Designing an antibody Fv against acylphosphatase

Our target is acylphosphatase, a small enzyme that hydrolyses acyl phosphates. The site spans helices and neighbouring loops, mixing hydrophobic and charged side chains.

The target sequence: MGIPDIRMLISVEFEVFGHVQGCYFTKYTRDLCTKAGIKGWVKNSKQGTIIGKIQGPKEEVNRMIDWLSKEGSPGCQIEKCILQNTTTLNRLDYKDFAIRF

The starting Fv: VH: QVQLVQSGAEVKKPGASVKVSCKASGYTFSRFPINWMRQAPGQGLEWMGWIHPGLRLTTYADKFQGRVTFTLDTSISTAYMELSRLRSDDTAVYYCARQGKEGPREPIAVSIWGQGTLVTVSS VL: DVVMTQSPLSLPVTLGQPASISCRSSQSLLDDDGDNFLHWYLQKPGQSPQLLIYLASNRASGVPDRFSGSGSGTDFTLKISRVEAEDVGVYYCMQQDLLTGTFGQGTKLEIK

Modelled complex:
Amino acid sequence: MGIPDIRMLISVEFEVFGHVQGCYFTKYTRDLCTKAGIKGWVKNSKQGTIIGKIQGPKEEVNRMIDWLSKEGSPGCQIEKCILQNTTTLNRLDYKDFAIRF
Amino acid sequence: QVQLVQSGAEVKKPGASVKVSCKASGYTFSRFPINWMRQAPGQGLEWMGWIHPGLRLTTYADKFQGRVTFTLDTSISTAYMELSRLRSDDTAVYYCARQGKEGPREPIAVSIWGQGTLVTVSS
Amino acid sequence: DVVMTQSPLSLPVTLGQPASISCRSSQSLLDDDGDNFLHWYLQKPGQSPQLLIYLASNRASGVPDRFSGSGSGTDFTLKISRVEAEDVGVYYCMQQDLLTGTFGQGTKLEIK
């Protein structure tokens, strides 16, 4: 018996600019994605940005993109968020969501 | 100015349900989770969980799992806590609260509290 | 399942004297970034709780400097260097991060 309502899976890469390091951004991203069932990774970049890749059902990924773009972790100041390589997926490429270094 | 204003006191019979509202103003409702707490008369505070309006995520403390539901009406910036199958030991003041918004480290703790809603459950 | 234990549960104090409240958690509250996810609240009679100290040692805005927090890992302390009449109420420690929250039992501070 299959799932009668198949939600589309998407993959999105992101980079968040601003005063976004040193304010728990990667920890918040990991914990919220884990709670939402979104897979992928996030890290602090050498350039002072937050970069990562999120994969999951389109609705949940789009809500996370809004959070990454407009709110971020409490106390951060987001200047902009660039999205790249948005694609649809047949299956997720990751088992969990992790902070990378 | 950030405010959370709760609905008024309620009296309920055992077995009923209660729905407490928490109207937010002064900020973008979708950006912060709303936490719910309660405090029985003469007792300490209990954390019940939270709902994040923008992410549509909820967390319920284990004690309340299965009896509490957090919902939203984003058109009026309002969060709701509904507790079902009420017992007399659910008599308490119920609070909603939100994290602070300033500084990279300050916002972790809830710092903006509603005024509380007394719910009395009696035969 | 974090358990927060406060002591004492009742704290009578003479005006102008120091007070100290202890809070112990069943698990370390120290995060990988070196911050302790432990907060202190005061609930004055008839009022909603107010934040005093966040992340173990940082005073919230408007909190007098006679309040200080210390500790790390599992053992934390709130100190009031000179108790004033307005400090009467119930003090709570709270473990809270993004996903969870747990209050201690509370410490009732009274002027004797």
């Amino acid at each position: 018996m299959g799932i009668p309502d198949i939600r589309m899976l998407i993959s999105v890469e992101f980079e968040v600019f601003g005063h976004v390091q040193g304010c728990y951004f990667t920890k918040y991203t990991r914990d919220l994605c884990t709670k939402a069932g979104i897979k992928g990774w996030v890290k602090n970049s050498k350039q002072g940005t937050i970069i990562g890749k999120i994969q999951g059902p389109k609705e949940e990924v789009n809500r996370m993109i809004d959070w990454l773009s407009k709110e971020g972790s409490p106390g951060c100041q987001i200047e902009k968020c660039i999205l790249q390589n948005t694609t649809t997926l047949n299956r997720l490429d990751y088992k969990d969501f992790a902070i990378r270094f | 100015q950030v405010q959370l204003v709760q609905s008024g006191a309620e009296v309920k019979k055992p077995g009923a349900s209660v729905k407490v509202s928490c109207k937010a103003s002064g900020y973008t409702f979708s950006r912060f989770p709303i936490n719910w707490m309660r405090q029985a008369p003469g007792q300490g505070l209990e954390w019940m969980g939270w709902i994040h309006p923008g992410l549509r995520l909820t967390t319920y403390a284990d004690k309340f799992q299965g009896r509490v539901t957090f919902t939203l009406d984003t058109s009026i910036s309002t969060a709701y806590m509904e507790l079902s199958r009420l017992r007399s030991d659910d008599t308490a003041v119920y609070y909603c609260a939100r994290q602070g918004k300033e500084g990279p480290r300050e916002p972790i703790a809830v710092s903006i509290w509603g005024q509380g809603t007394l719910v009395t459950v009696s035969s | 399942d974090v358990v927060m234990t406060q002591s004492p549960l009742s704290l009578p104090v003479t005006l102008g004297q120091p007070a100290s409240i202890s809070c112990r958690s069943s698990q370390s509250l120290l995060d990988d970034d070196g911050d302790n996810f432990l907060h202190w609240y005061l609930q004055k009679p008839g009022q909603s709780p107010q934040l005093l100290i966040y992340l173990a040692s940082n005073r919230a805005s408007g909190v007098p400097d006679r309040f200080s927090g210390s500790g790390s890992g599992t053992d934390f302390t709130l100190k009031i260097s000179r108790v004033e009449a307005e400090d009467v109420g119930v003090y709570y420690c709270m473990q809270q991060d993004l996903l969870t929250g747990t209050f201690g039992q509370g410490t009732k501070l009274e002027i004797k």

HC and LC mark the binder's heavy and light chains, each numbered sequentially. Nothing here is measured in a lab: every structure and every outcome is a computed prediction.

The starting design is our first reference, the design to beat. HC L55 rests against target L32, R63, M64 and W67, while HC CDR3 and the LC loops gather around target Y24 and Y28.

1. Changing LC D to L at position 31 and L to F at position 98 makes predicted binding weaker. LC L31 touches target Y24 and K27 but cannot keep the aspartate's salt bridge to K27. LC F98 holds target Y28 and lets go of D31 and L32. Either loss may matter, and the reference stays.

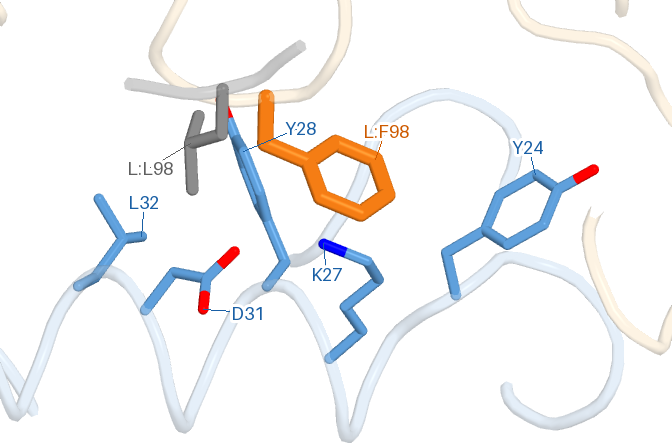
LC L to F at position 98 near target Y28, D31 and L32, with the old side chain gray, the new orange and the target blue. Dashes in these pictures mark polar contacts in a single prediction; the text follows the consensus of the predictions, so the two can differ.

2. The mutant with HC P to N at position 104 shows no predicted gain or loss, so we leave it. Proline lies against target C23, whereas asparagine finds no lasting partner, suggesting that this contact is dispensable.

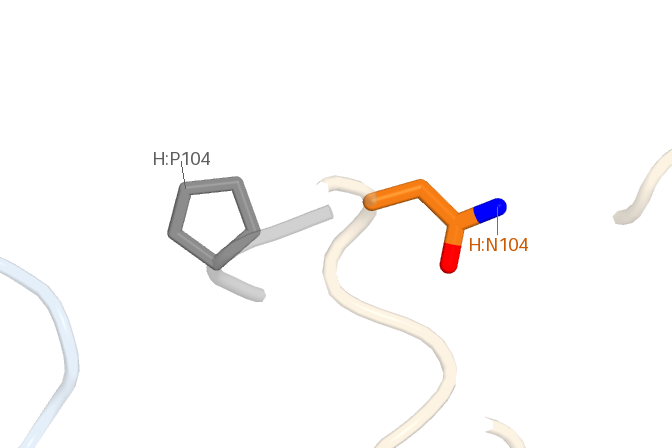
HC P to N at position 104, with the old binder laid onto the new pose.

3. Next come HC W to F at position 50 and LC D to F at position 31. The predicted verdict is an impaired binder, which we set aside. HC F50 loses a faint contact with target L32. LC F31 still meets target K27, but without the salt bridge, and a new one from LC D97 apparently does not compensate.

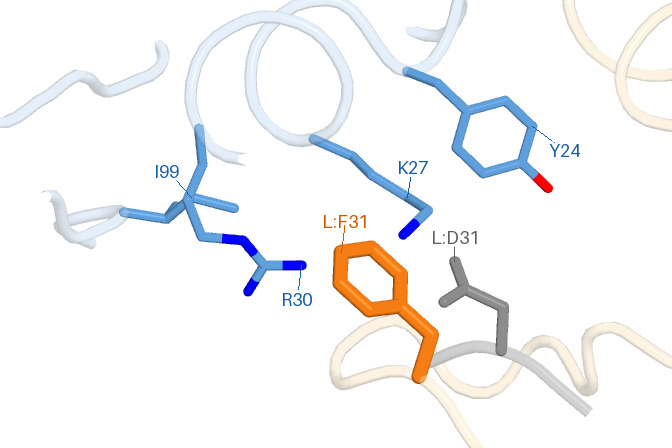
LC D to F at position 31, with target Y24, K27 and R30.

4. HC W to Y at position 50 is a probable impairment in the prediction, so tryptophan stays. Both rings only graze target L32, and elsewhere LC F37 slips off target K27. The larger ring may support the surrounding loops, though the contacts do not establish that.

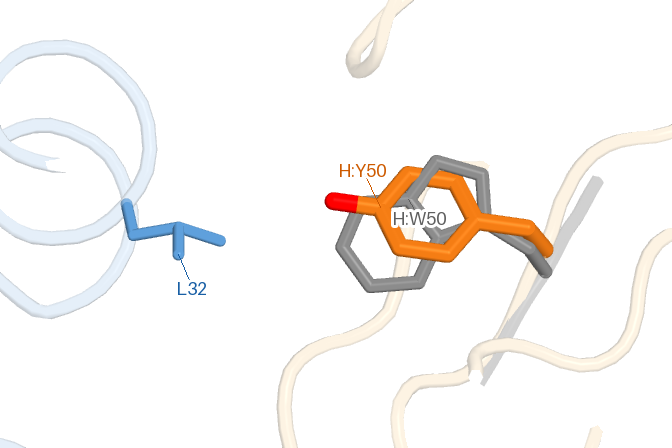
HC W to Y at position 50, beside target L32.

5. Combining HC Q to R at position 99, P to T at position 104 and I to M at position 108 with LC F to L at position 37 makes predicted binding stronger. This becomes the reference. HC R99 settles against target P74, which glutamine only brushes, while the other substituted residues lose contact to varying degrees. LC D31 and D33 now lean on target Y24, and the HC L55 backbone hydrogen-bonds to target R63. Arginine's reach may help, but we cannot separate the substitutions.

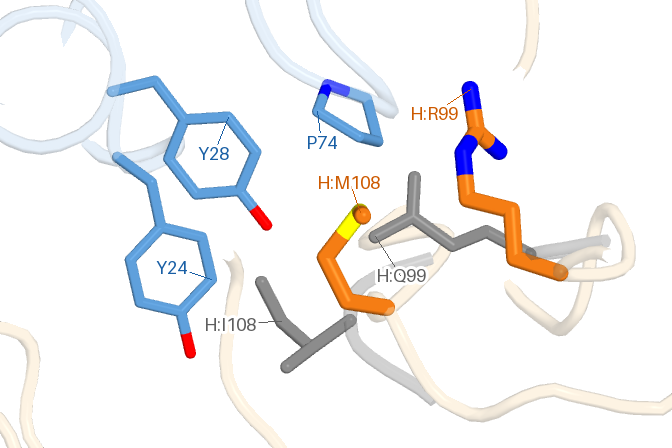
HC I to M at position 108 and Q to R at position 99, with target Y24, Y28 and P74.

6. The mutant with HC R to L at position 56, L to H at position 57 and R to G at position 105, plus LC D to F at position 97, is predicted to bind far worse, and we drop it. It cannot be placed reliably, so its contacts are unknown. It may miss HC R56 against target R63, L57 against target K35 and A36, or R105 against target Y24 and the G22 backbone.

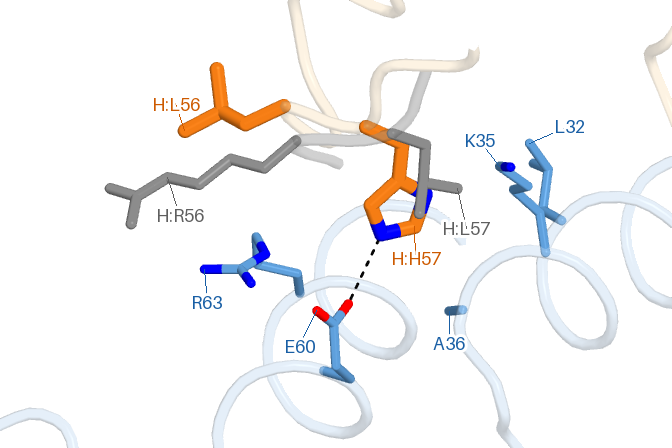
HC L to H at position 57 and R to L at position 56, with target K35, A36 and R63.

7. Now take HC R to F at position 31 and P to F at position 33. The predicted verdict is an improved binder, our new reference. HC F31 lies along target K70 and E71, which arginine only skims, and HC F33 reaches target L32, where proline makes no stable contact. Plausibly, the rings cover the leucine and the hydrocarbon stems of the charged residues.

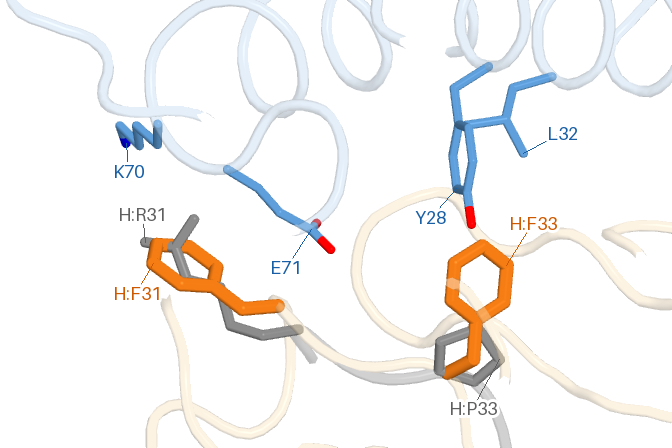
HC R to F at position 31 and P to F at position 33, with target L32, K70 and E71.

8. HC R to F at position 99, R to F at position 105, P to L at position 107 and M to V at position 108 amount to a large predicted impairment. The reference stands. HC F105 gains target G75, but F99 loses target P74, and L107 gives up proline's packing and backbone hydrogen bond with target Y28. The CDR3 loop may no longer fit.

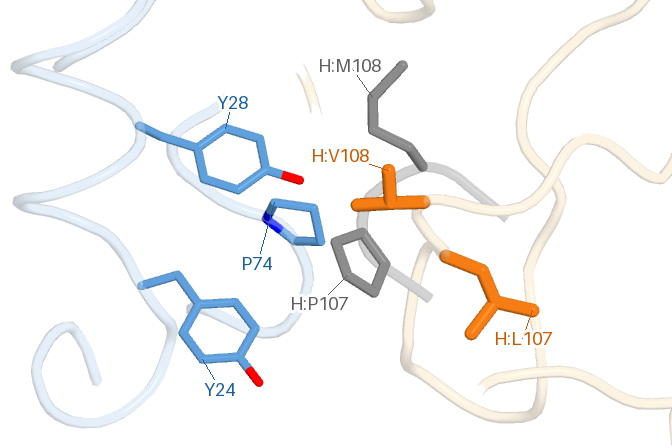
HC P to L at position 107 and M to V at position 108, with target Y24, Y28 and P74.

9. Changing HC G to E at position 54, R to S at position 56, L to F at position 57 and T to R at position 104 makes predicted binding far weaker, so we keep none of them. No dependable complex emerges to explain why. In the reference, HC L57 nestles against target L32, K35 and A36, where a ring might be too bulky.

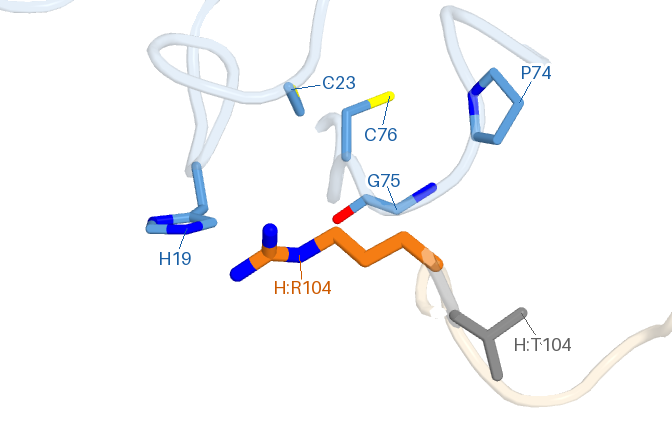
HC T to R at position 104, laid onto the earlier design's pose, with target C23, P74 and G75.

10. The mutant with HC R to P at position 99, T to S at position 104 and P to D at position 107, plus LC D to E at position 33, is one to drop, with far worse predicted binding. Its placement is uncertain. The original residues contact target Y24, K27, Y28 and P74, and moving a backbone-restricting proline could reshape HC CDR3.

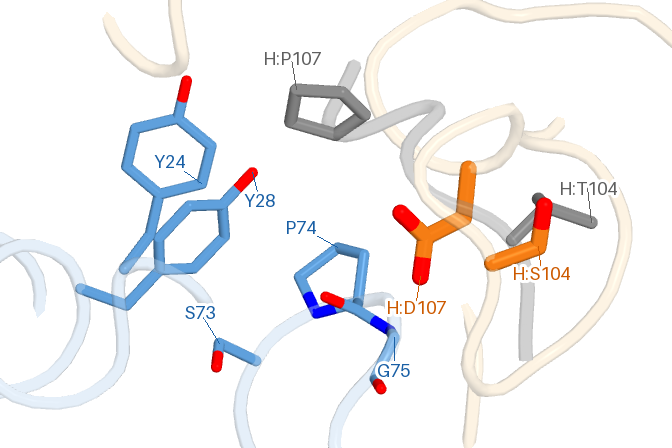
HC P to D at position 107 and T to S at position 104, laid onto the earlier design's pose, with target Y28, P74 and G75.

11. Consider HC F to M at position 31 and F to L at position 33. The predicted verdict is an equivalent binder, and the phenylalanines stay. HC M31 covers target K70 and E71 too, so a ring seems optional there. HC L33 loses target L32, perhaps offset by HC W50 and LC L99 meeting target K35.

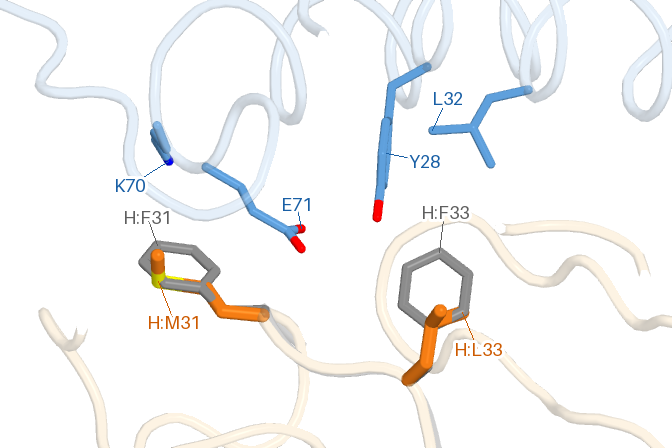
HC F to M at position 31 and F to L at position 33, with target L32, K70 and E71.

12. HC F to H at position 32 is a probable improvement in the prediction, and we carry it forward. Either ring only grazes target E71. HC W50 and LC L99 gain target K35, but they also do so in the previous mutant without a net benefit, so the contacts leave this result unexplained.

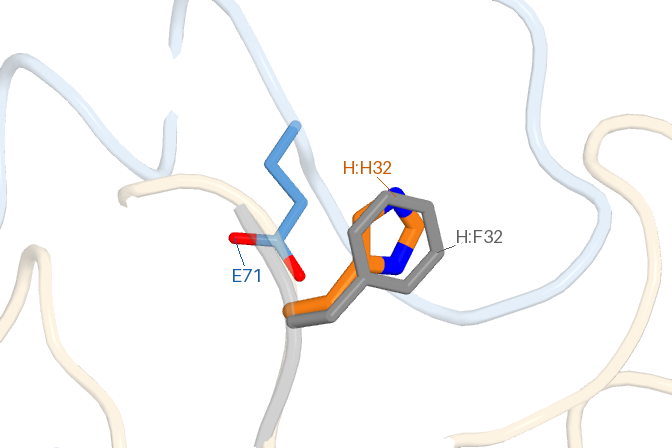
HC F to H at position 32, beside target E71.

13. Changing HC R to W at position 56 and LC D to M at position 31 makes predicted binding weaker, leaving the reference in place. HC W56 keeps contact with target R63 while removing a like-charge pairing, and LC M31 packs more fully against target Y24 and K27. Both look helpful, so these contacts do not account for the loss.

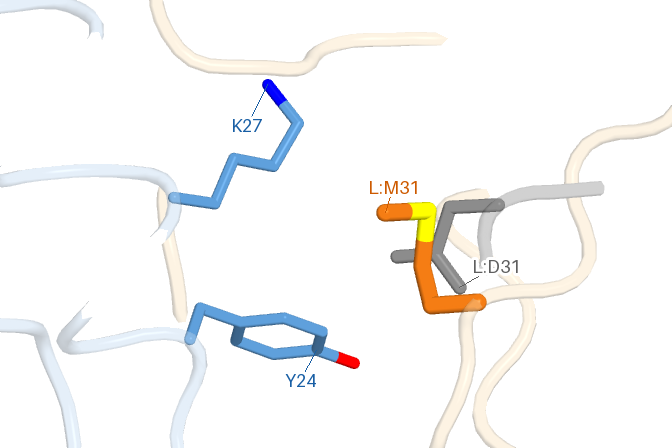
LC D to M at position 31, with target Y24 and K27.

14. The mutant with HC P to I at position 107 and LC D to L at position 35 is a keeper, predicted to bind better. Yet HC I107 loosens from target P74, and LC L35 gives up packing and a hydrogen bond with target Y24. Meanwhile HC R99 gains target Y28 and HC R105 gains target Q77, so the benefit may come from the loops resettling.

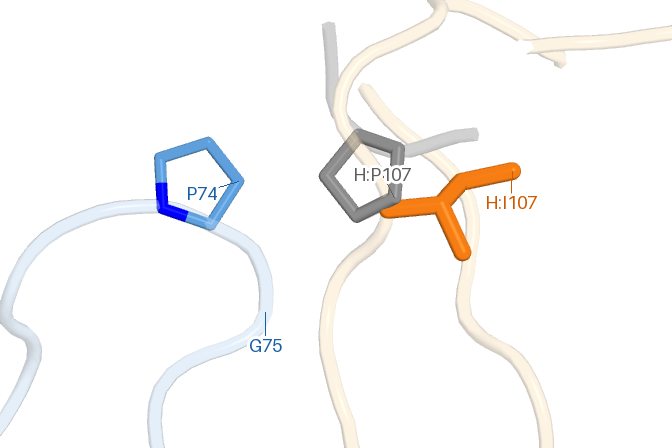
HC P to I at position 107, with target P74 and G75.

15. Here we have HC F to R at position 31 and R to W at position 99. The predicted verdict is a greatly impaired binder, which we discard. HC R31 puts positive charge beside target K70. HC W99 still covers target Y28 and P74 but lacks arginine's hydrogen bond to Y28. With packing preserved, charge or hydrogen bonding is the likelier cause.

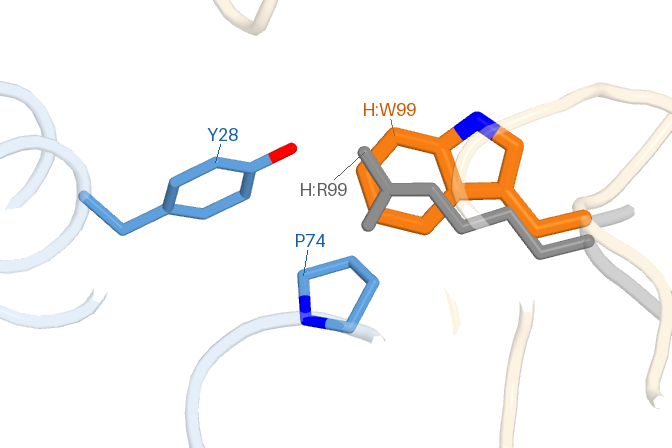
HC R to W at position 99, with target Y28 and P74.

The best design is mutant 14, which inherits the substitutions of mutants 5, 7 and 12. It is predicted to bind far better than the start, with a confidently modelled interface.

Its sequence: VH: QVQLVQSGAEVKKPGASVKVSCKASGYTFSFHFINWMRQAPGQGLEWMGWIHPGLRLTTYADKFQGRVTFTLDTSISTAYMELSRLRSDDTAVYYCARRGKEGTREIMAVSIWGQGTLVTVSS VL: DVVMTQSPLSLPVTLGQPASISCRSSQSLLDDDGLNLLHWYLQKPGQSPQLLIYLASNRASGVPDRFSGSGSGTDFTLKISRVEAEDVGVYYCMQQDLLTGTFGQGTKLEIK

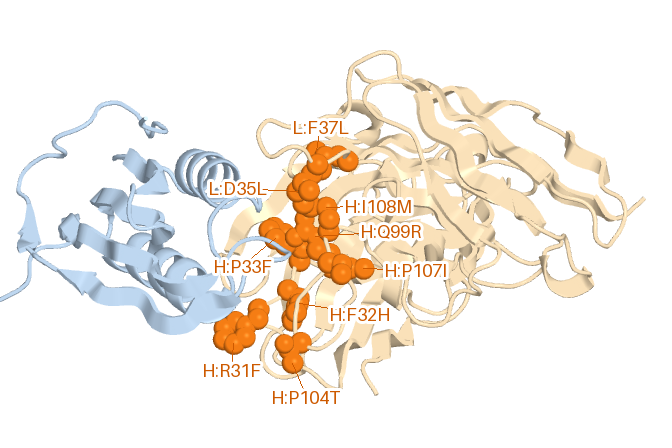
The final complex, with the target pale blue, the binder pale orange and side chains that differ from the start as orange spheres.

So what does this target want? On the helices, the predictions favor hydrophobic cover: HC L55 and L57 around target L32, HC W50 at target K35, and phenylalanine or methionine at HC position 31 against target K70. HC F33 adds contact with target L32, though leucine is tolerated alongside HC M31, and histidine is preferred to phenylalanine at HC position 32. Hydrogen bonds edge this patch, from HC T58 and T59 to target K35 and from HC H52 to target E71.

Toward the loops, the favored design has HC R99 spanning target Y28 and P74, LC L98 on target Y28 and L32, and HC M108 with LC D31, D33 and L37 around target Y24. The predictions argue against shrinking HC W50. They also discourage replacing HC R56, L57 or R99, or making LC position 31 hydrophobic, although those warnings all come from mutants with more than one substitution.